Side-chain replacements in a minibinder for a Verrucomicrobiales MGMT family protein

Target, an MGMT family protein from Verrucomicrobiales: MKAKPDPEPTDFQKTVYEAVRRIPAGKVSSYALIAAWIRRGSARTVGTALRHAPDDPTIPCHRVICSDGRVGGFGGEIDGPHVARKERLLRKEGVPFTGKGKVDPVAFM

Starting binder, a minibinder of 67 residues: SREMARYFRINLEAMARIAARGRLDEEAKEGLEADFRELFAEFKDYLSEEDRQLYAEYMERLRRLRA

This is the structural model for those sequences.
Amino acid sequence: MKAKPDPEPTDFQKTVYEAVRRIPAGKVSSYALIAAWIRRGSARTVGTALRHAPDDPTIPCHRVICSDGRVGGFGGEIDGPHVARKERLLRKEGVPFTGKGKVDPVAFM
Amino acid sequence: SREMARYFRINLEAMARIAARGRLDEEAKEGLEADFRELFAEFKDYLSEEDRQLYAEYMERLRRLRA
């Protein structure tokens, strides 16, 4: 039985990942802002692309959050074990948070 | 609340600014319109009348952008 090779990312996925790579440590973007920046898709399709991102530390998917400052899961999910880890990564990078546990608006690119 | 309106305004204004910097084909424009609507729907209960007018103005400007 032969192992099936993983598919290459689509052109859209590659475009999303390159945009995400440009978010510096200490800053965040939103799914909608990424879509606007790349001039393709929507917040929903960007979220889907990020859920399928390769295990590649050069793509800082944790820096893409909800428009209302909630950290969320990967792809904009509200709950889950990944939310806490994503928040810890952001805090470690110096991203400011409000007293209500949301990312401070000043951190948005 | 003031905090929610701030997130709304920051995201709306940034999306509008980025969209206006260049050409938008119809597919990209439709995606961005959908995102404007989702943003408004998410925040509508927190918005002042002035914020609602701002949304309407930015949506109208988006609809007029050329491919």
């Amino acid at each position: 039985m032969k192992a099936k090779p993983d598919p290459e990312p689509t052109d859209f996925q590659k475009t999303v990942y390159e945009a995400v790579r440009r978010i510096p440590a200490g800053k965040v973007s939103s799914y909608a802002l990424i879509a606007a920046w790349i001039r393709r898709g929507s917040a929903r399709t960007v979220g889907t692309a990020l859920r399928h991102a390769p295990d590649d530390p050069t793509i800082p998917c944790h820096r893409v959050i909800c428009s209302d400052g909630r950290v969320g899961g990967f792809g904009g999910e509200i709950d889950g074990p990944h939310v806490a880890r994503k928040e810890r990564l952001l805090r470690k990078e110096g991203v400011p948070f409000t007293g209500k546990g949301k990312v401070d608006p000043v951190a948005f690119m | 609340s003031r905090e929610m309106a701030r997130y709304f305004r920051i995201n709306l204004e940034a999306m509008a600014r980025i969209a206006a910097r260049g050409r938008l084909d119809e597919e990209a424009k439709e995606g961005l319109e959908a995102d404007f609507r989702e943003l408004f729907a998410e925040f509508k209960d927190y918005l002042s009348e002035e914020d609602r007018q701002l949304y309407a103005e930015y949506m109208e400007r988006l609809r007029r952008l050329r491919a």

The site comprised a helical stretch of the target bearing A32, L33, A36 and W37, the adjoining loop from R39 to S42, and a patch formed by S67, D68, G69 and the region from K102 to F108. The binder faced it with two helices and their connecting loop. All structures and effects on binding were computed rather than measured, and the predictions may be mistaken.

The first design carried Y7V, which was predicted to diminish binding sharply. In the starting binder, Y7 of the first helix lay against target D68, G69, K102, P105 and F108 and hydrogen-bonded to the backbone of V103. With valine, the complex could not be modelled reliably. A short, branched side chain presumably could neither span this patch nor replace the hydrogen bond.

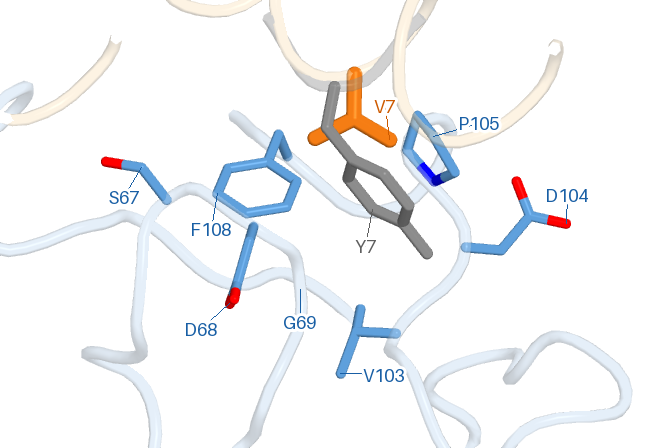
Y7V near target D68, V103, P105 and F108, with the old side chain in gray, the new one in orange and target residues in blue. In every panel, a dashed line is a polar contact in that particular model; a bond that most other predictions lack is treated as absent in the text.

F43Y, also made in the starting binder, was expected to reduce affinity greatly. F43 of the second helix had rested on target S67 and D68, whereas the tyrosine design had no dependable placement. Since tyrosine adds only a hydroxyl, the ring may have occupied a space too tight, or too poorly solvated, for an extra polar group.

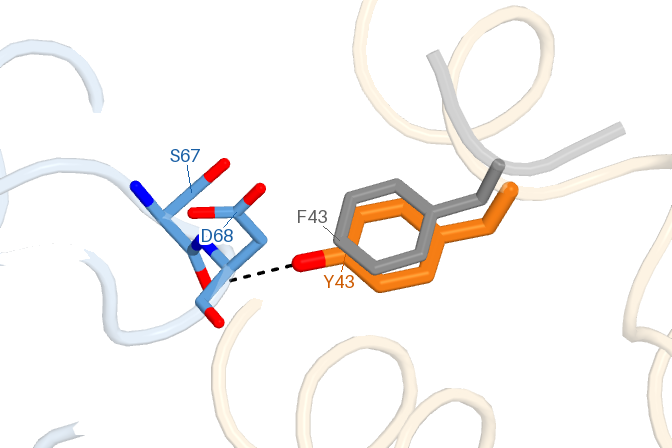
F43Y beside target S67 and D68.

A strongly deleterious effect was predicted for G22M, in the binder's loop. The glycine backbone had hydrogen-bonded to target R39. Methionine lay against that arginine instead, and the backbone bonds from binder I18 and A19 to R39 disappeared too, although binder R17 gained one to the backbone of target M109. Glycine permits backbone angles that other residues resist, and probably let this turn present its carbonyls to the arginine.

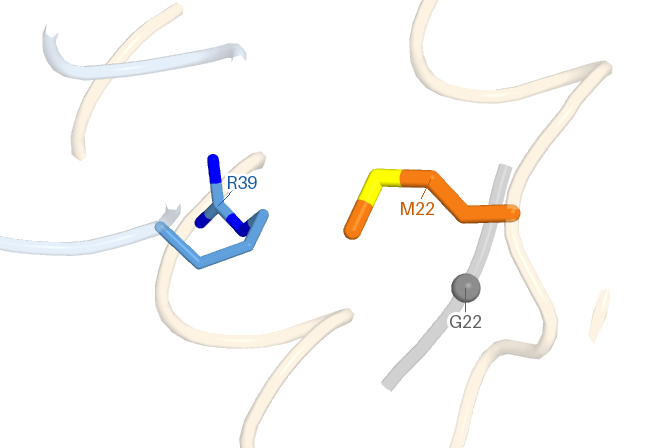
G22M beside target R39.

The combination R6F/A19V/L24F was predicted to diminish binding. Binder F6 still lay on target P105, and F24 on target R39, as their predecessors had. V19, however, made no persistent contact, whereas alanine had hydrogen-bonded to R39 through its backbone. That loss may have contributed, but the three effects could not be separated.

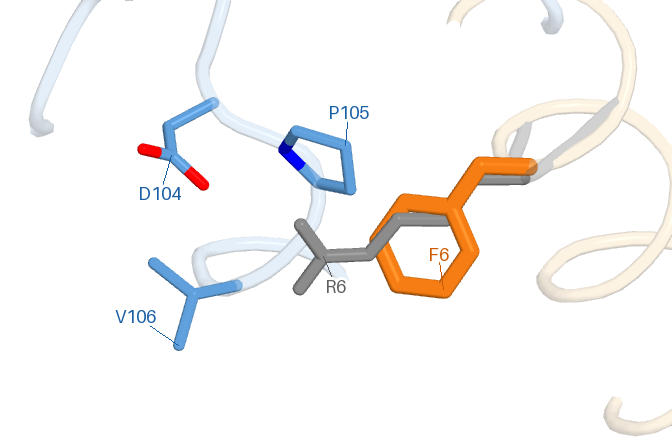
R6F near target D104, P105 and V106.

E3T/Y7E/L39I was expected to reduce affinity severely, and it yielded no trustworthy complex. Binder E3 had only grazed target T98, K100 and K102, and binder L39 had only grazed target S67. The likeliest cause was Y7E, which removed a broadly engaged ring and introduced a negative charge near target D68, although the other replacements may have added to the loss.

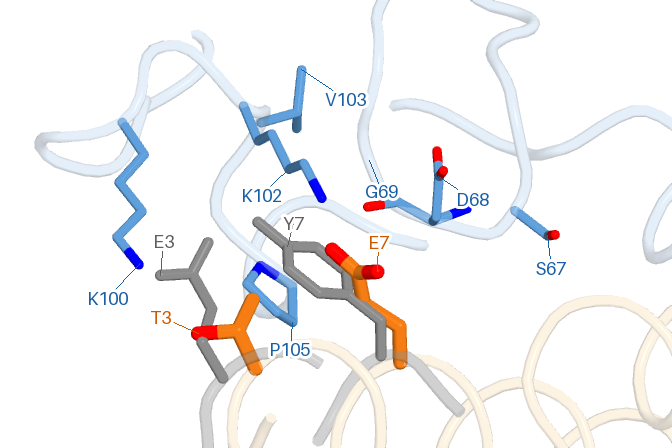
Y7E and E3T near target D68, K100, K102, V103 and P105.

L32N was predicted to be highly deleterious. Binder L32, in the second helix, had covered the methyl group of target A36, and with asparagine the binder's position became uncertain. A small polar amide is a poor partner for alanine and a weaker helix former than leucine, so both the contact and the helix may have suffered.

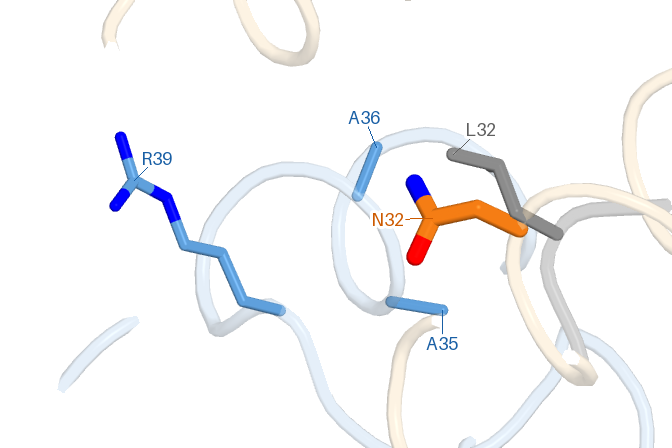
L32N near target A35, A36 and R39.

For L39E, the prediction was a steep fall in affinity, with no reliable bound arrangement. Binder L39 had made only glancing contact with target S67, so lost contacts hardly explained the result. Glutamate may have been repelled by nearby target D68, or may have disturbed the packing between the binder's helices.

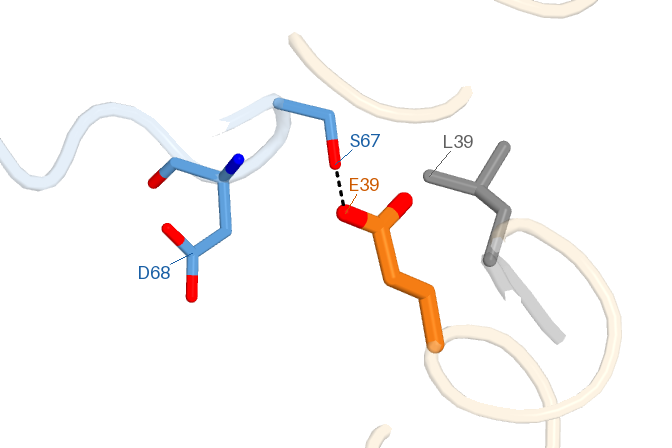
L39E near target S67 and D68.

G31V was predicted to boost binding greatly. G31, in the binder's second helix, had scarcely reached target G41 and S42, whereas valine settled against R39 and R40. It probably filled vacant space beside that loop, and removing a glycine may also have steadied the helix. Elsewhere, binder E3 gained a salt bridge to target K102, and binder R17 and R21 hydrogen-bonded to the backbones of target M109 and W37, respectively, while a few contacts, including the bond from binder A19 to target R39, lapsed. This became the best design so far.

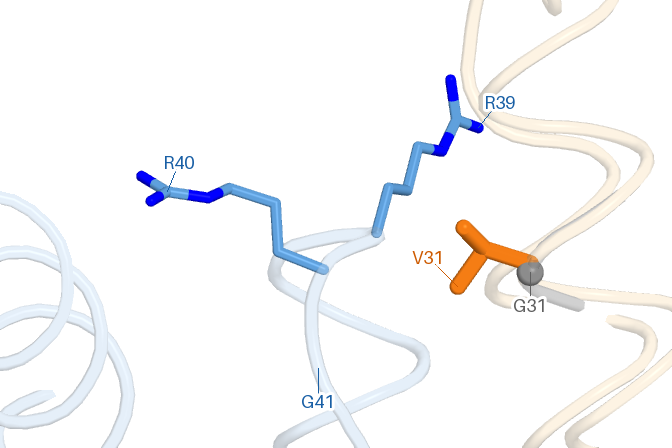
G31V near target R39, R40 and G41, with the old binder superimposed on the new pose.

Added to that design, A14Q/L24P was expected to enhance affinity. Binder A14 had touched target L33. The longer glutamine kept that contact, reached target M109 and hydrogen-bonded to its backbone, a role that binder R17 gave up. P24 largely withdrew from target R39, where leucine had lain, but binder L32 now met the arginine and binder A19 regained its bond to it. The added reach of glutamine or a stiffer loop could each have helped, and both replacements were carried forward.

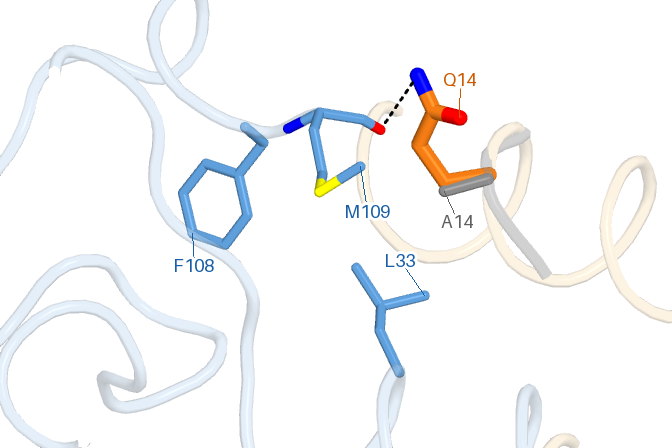
A14Q near target L33, F108 and M109.

E3F/Y7K/E38V was predicted to diminish binding drastically relative to the best design so far, and no credible complex emerged. Binder E3 had by then formed salt bridges with target K100 and K102, which phenylalanine could not make, while binder E38 had merely brushed target S42 and A43. Lysine at position 7 lacked the flat face of tyrosine and brought a positive charge near K102. The result fitted a need for the ring without isolating it.

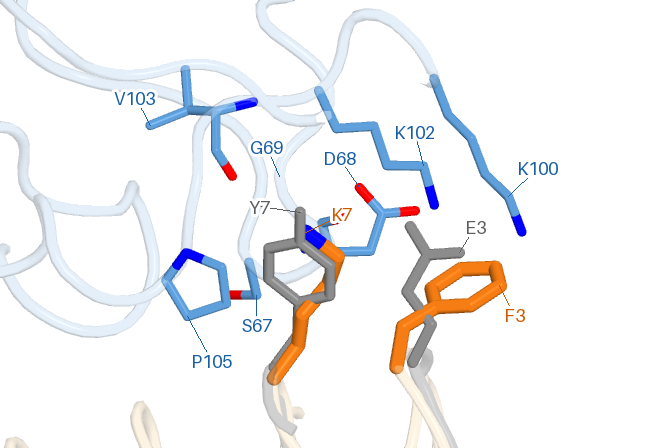
Y7K and E3F near target D68, K100, K102 and P105, with the variant superimposed on the earlier design's pose.

E13L/A28E/D35L was predicted to be beneficial. Binder position 13 had no lasting target contact before or after. E28 kept the contact that alanine had made with target R39 and added a salt bridge. Binder L35 lay on target A35 and A36, as aspartate had, and extended to S42. Binder G22 also regained its backbone bond to R39, while binder R21 lost its own and Q14 lost its bond to target M109. Pairing a carboxylate with the arginine and putting leucine over the alanines both made chemical sense, though neither was tested alone. All three replacements entered the best design so far.

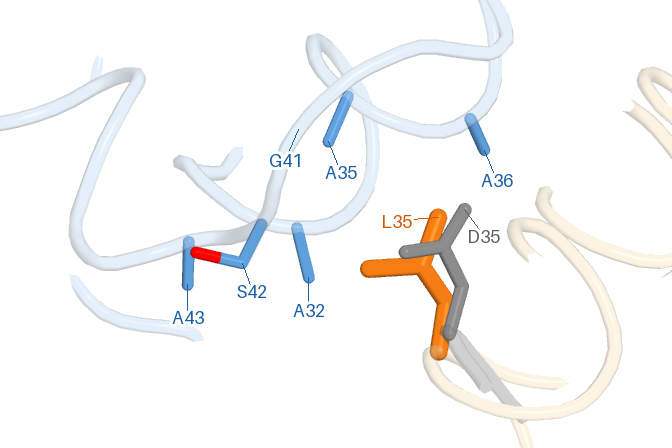
D35L near target A32, A35, A36 and S42.

M4N was predicted to be neutral. Binder M4 had leaned on target D68, whereas asparagine only skimmed target K102. This contact near the start of the first helix apparently contributed little, and methionine was retained.

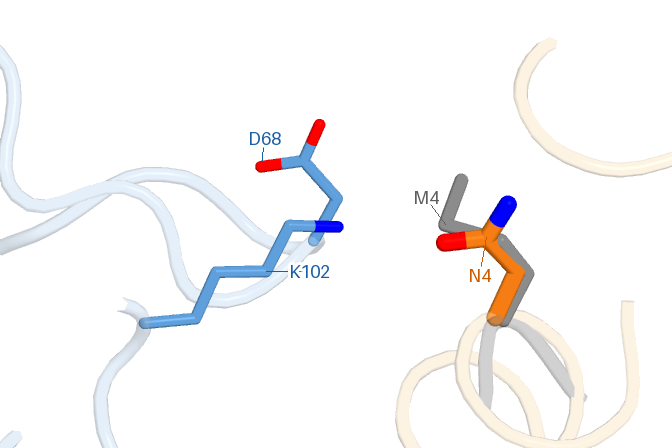
M4N near target D68 and K102.

A large reduction in affinity was expected from A19G/E28Q/F43I. Binder G19 lost the backbone bond to target R39, and Q28 still lay against the arginine but without a salt bridge. The bond from binder G22 to R39 went as well. Binder I43 no longer held the contacts that phenylalanine had made with target S67 and D68. Two separate parts of the interface were thus weakened together, and the loss could not be assigned to either.

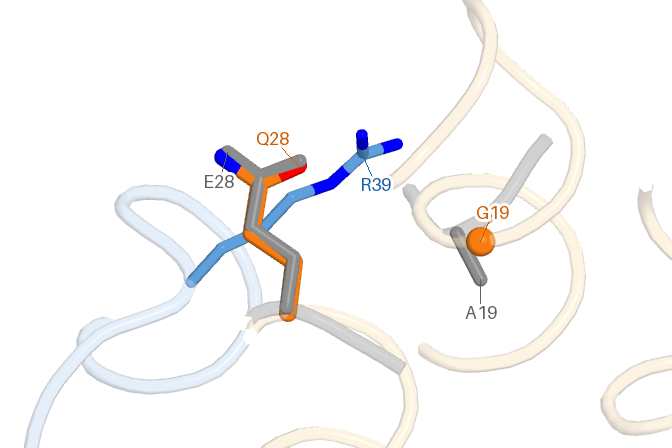
E28Q and A19G beside target R39.

N11Y was predicted to diminish binding. Binder N11, in the first helix, had hydrogen-bonded to target S30 and to the backbone of S67. Tyrosine kept the S67 bond and added contact with target L33, but lost the bond to S30. Binder M15 also parted from L33, and binder Y7 from target K102. Despite some new contacts elsewhere, the bulky ring seemed to fit less well than a compact amide able to serve both serines.

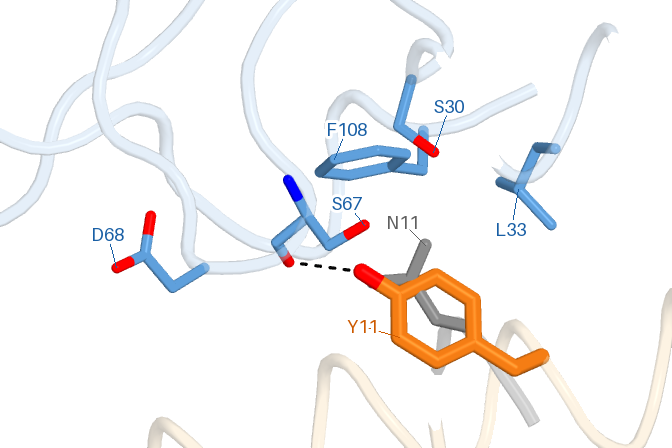
N11Y near target S30, L33, S67 and D68.

With A20G, affinity was expected to stay about the same. Alanine and glycine alike were at the very edge of contact with target R39, so the methyl group at this end of the binder's first helix probably mattered little. The replacement was not kept.

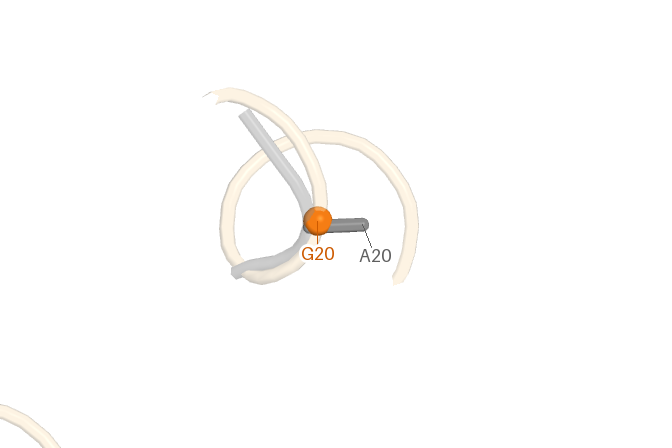
A20G, with no target residue close enough to be drawn.

P24V/L32F was predicted to leave binding essentially unchanged. Binder V24 remained as marginal to target R39 as proline had been, and F32 covered target A36 and R39 much as leucine had, while several contacts elsewhere were exchanged. Together with L32N, this suggested that position 32 needed nonpolar bulk more than one exact shape. Neither replacement was adopted.

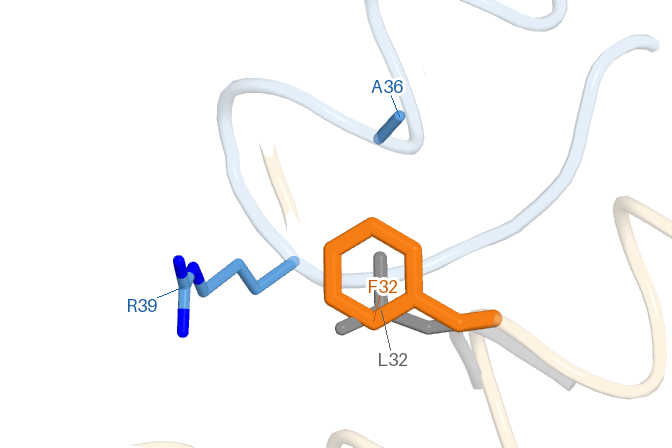
L32F beside target A36 and R39.

Y7R/L32Y/L39S was predicted to be severely deleterious, and the binder could not be placed with confidence. Arginine displaced the ring that had spanned target D68, P105 and F108, tyrosine brought a hydroxyl to the position facing target A36 and R39, and serine replaced a leucine at the fringe of target S67. Each of these binder positions had already proved sensitive to a single replacement, so any of the three could have contributed.

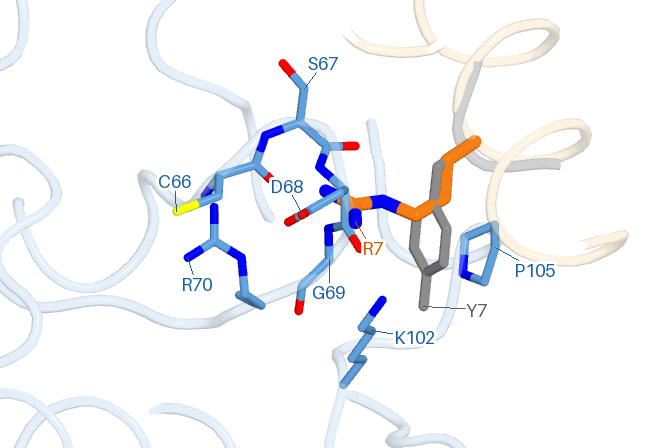
Y7R near target D68, G69, K102 and P105, with the variant superimposed on the earlier design's pose.

The best design overall carried E13L/A14Q/L24P/A28E/G31V/D35L. Its interface was modelled with confidence, and it was expected to have much greater affinity than the starting binder.

Final sequence: SREMARYFRINLLQMARIAARGRPDEEEKEVLEALFRELFAEFKDYLSEEDRQLYAEYMERLRRLRA

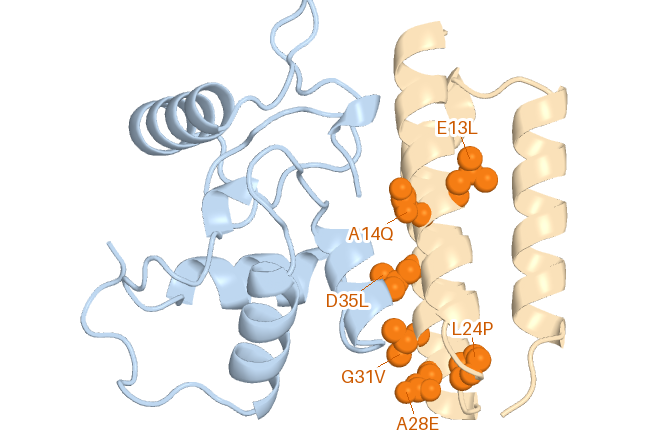
The final complex, with the target in pale blue, the binder in pale orange and the side chains that differ from the start as orange spheres.

For this target, the predictions favored a first helix with tyrosine at binder position 7, lying across target D68, P105 and F108 and bonding to the V103 backbone, and a compact amide at position 11 for target S30 and S67. Around target R39, they favored keeping G22 and the backbone hydrogen bonds at the end of that helix. On the binder's second helix, they favored valine at 31 against target R39 and R40, leucine or a similarly nonpolar residue at 32 over target A36, leucine at 39, and phenylalanine at 43 against target S67 and D68. Glutamine at binder position 14, glutamate at 28 and leucine at 35 also suited their surroundings, but were supported only as parts of combinations.

The changes to avoid, according to the predictions, were loss of the ring at binder position 7, a bulky ring at 11, a large side chain at 22, a small polar residue at 32, an acid at 39 and an added hydroxyl at 43. Binder positions 4 and 20 tolerated the replacements tried. The largest predicted gain came from placing a small nonpolar side chain where a glycine had left room beside the target's arginine-bearing loop.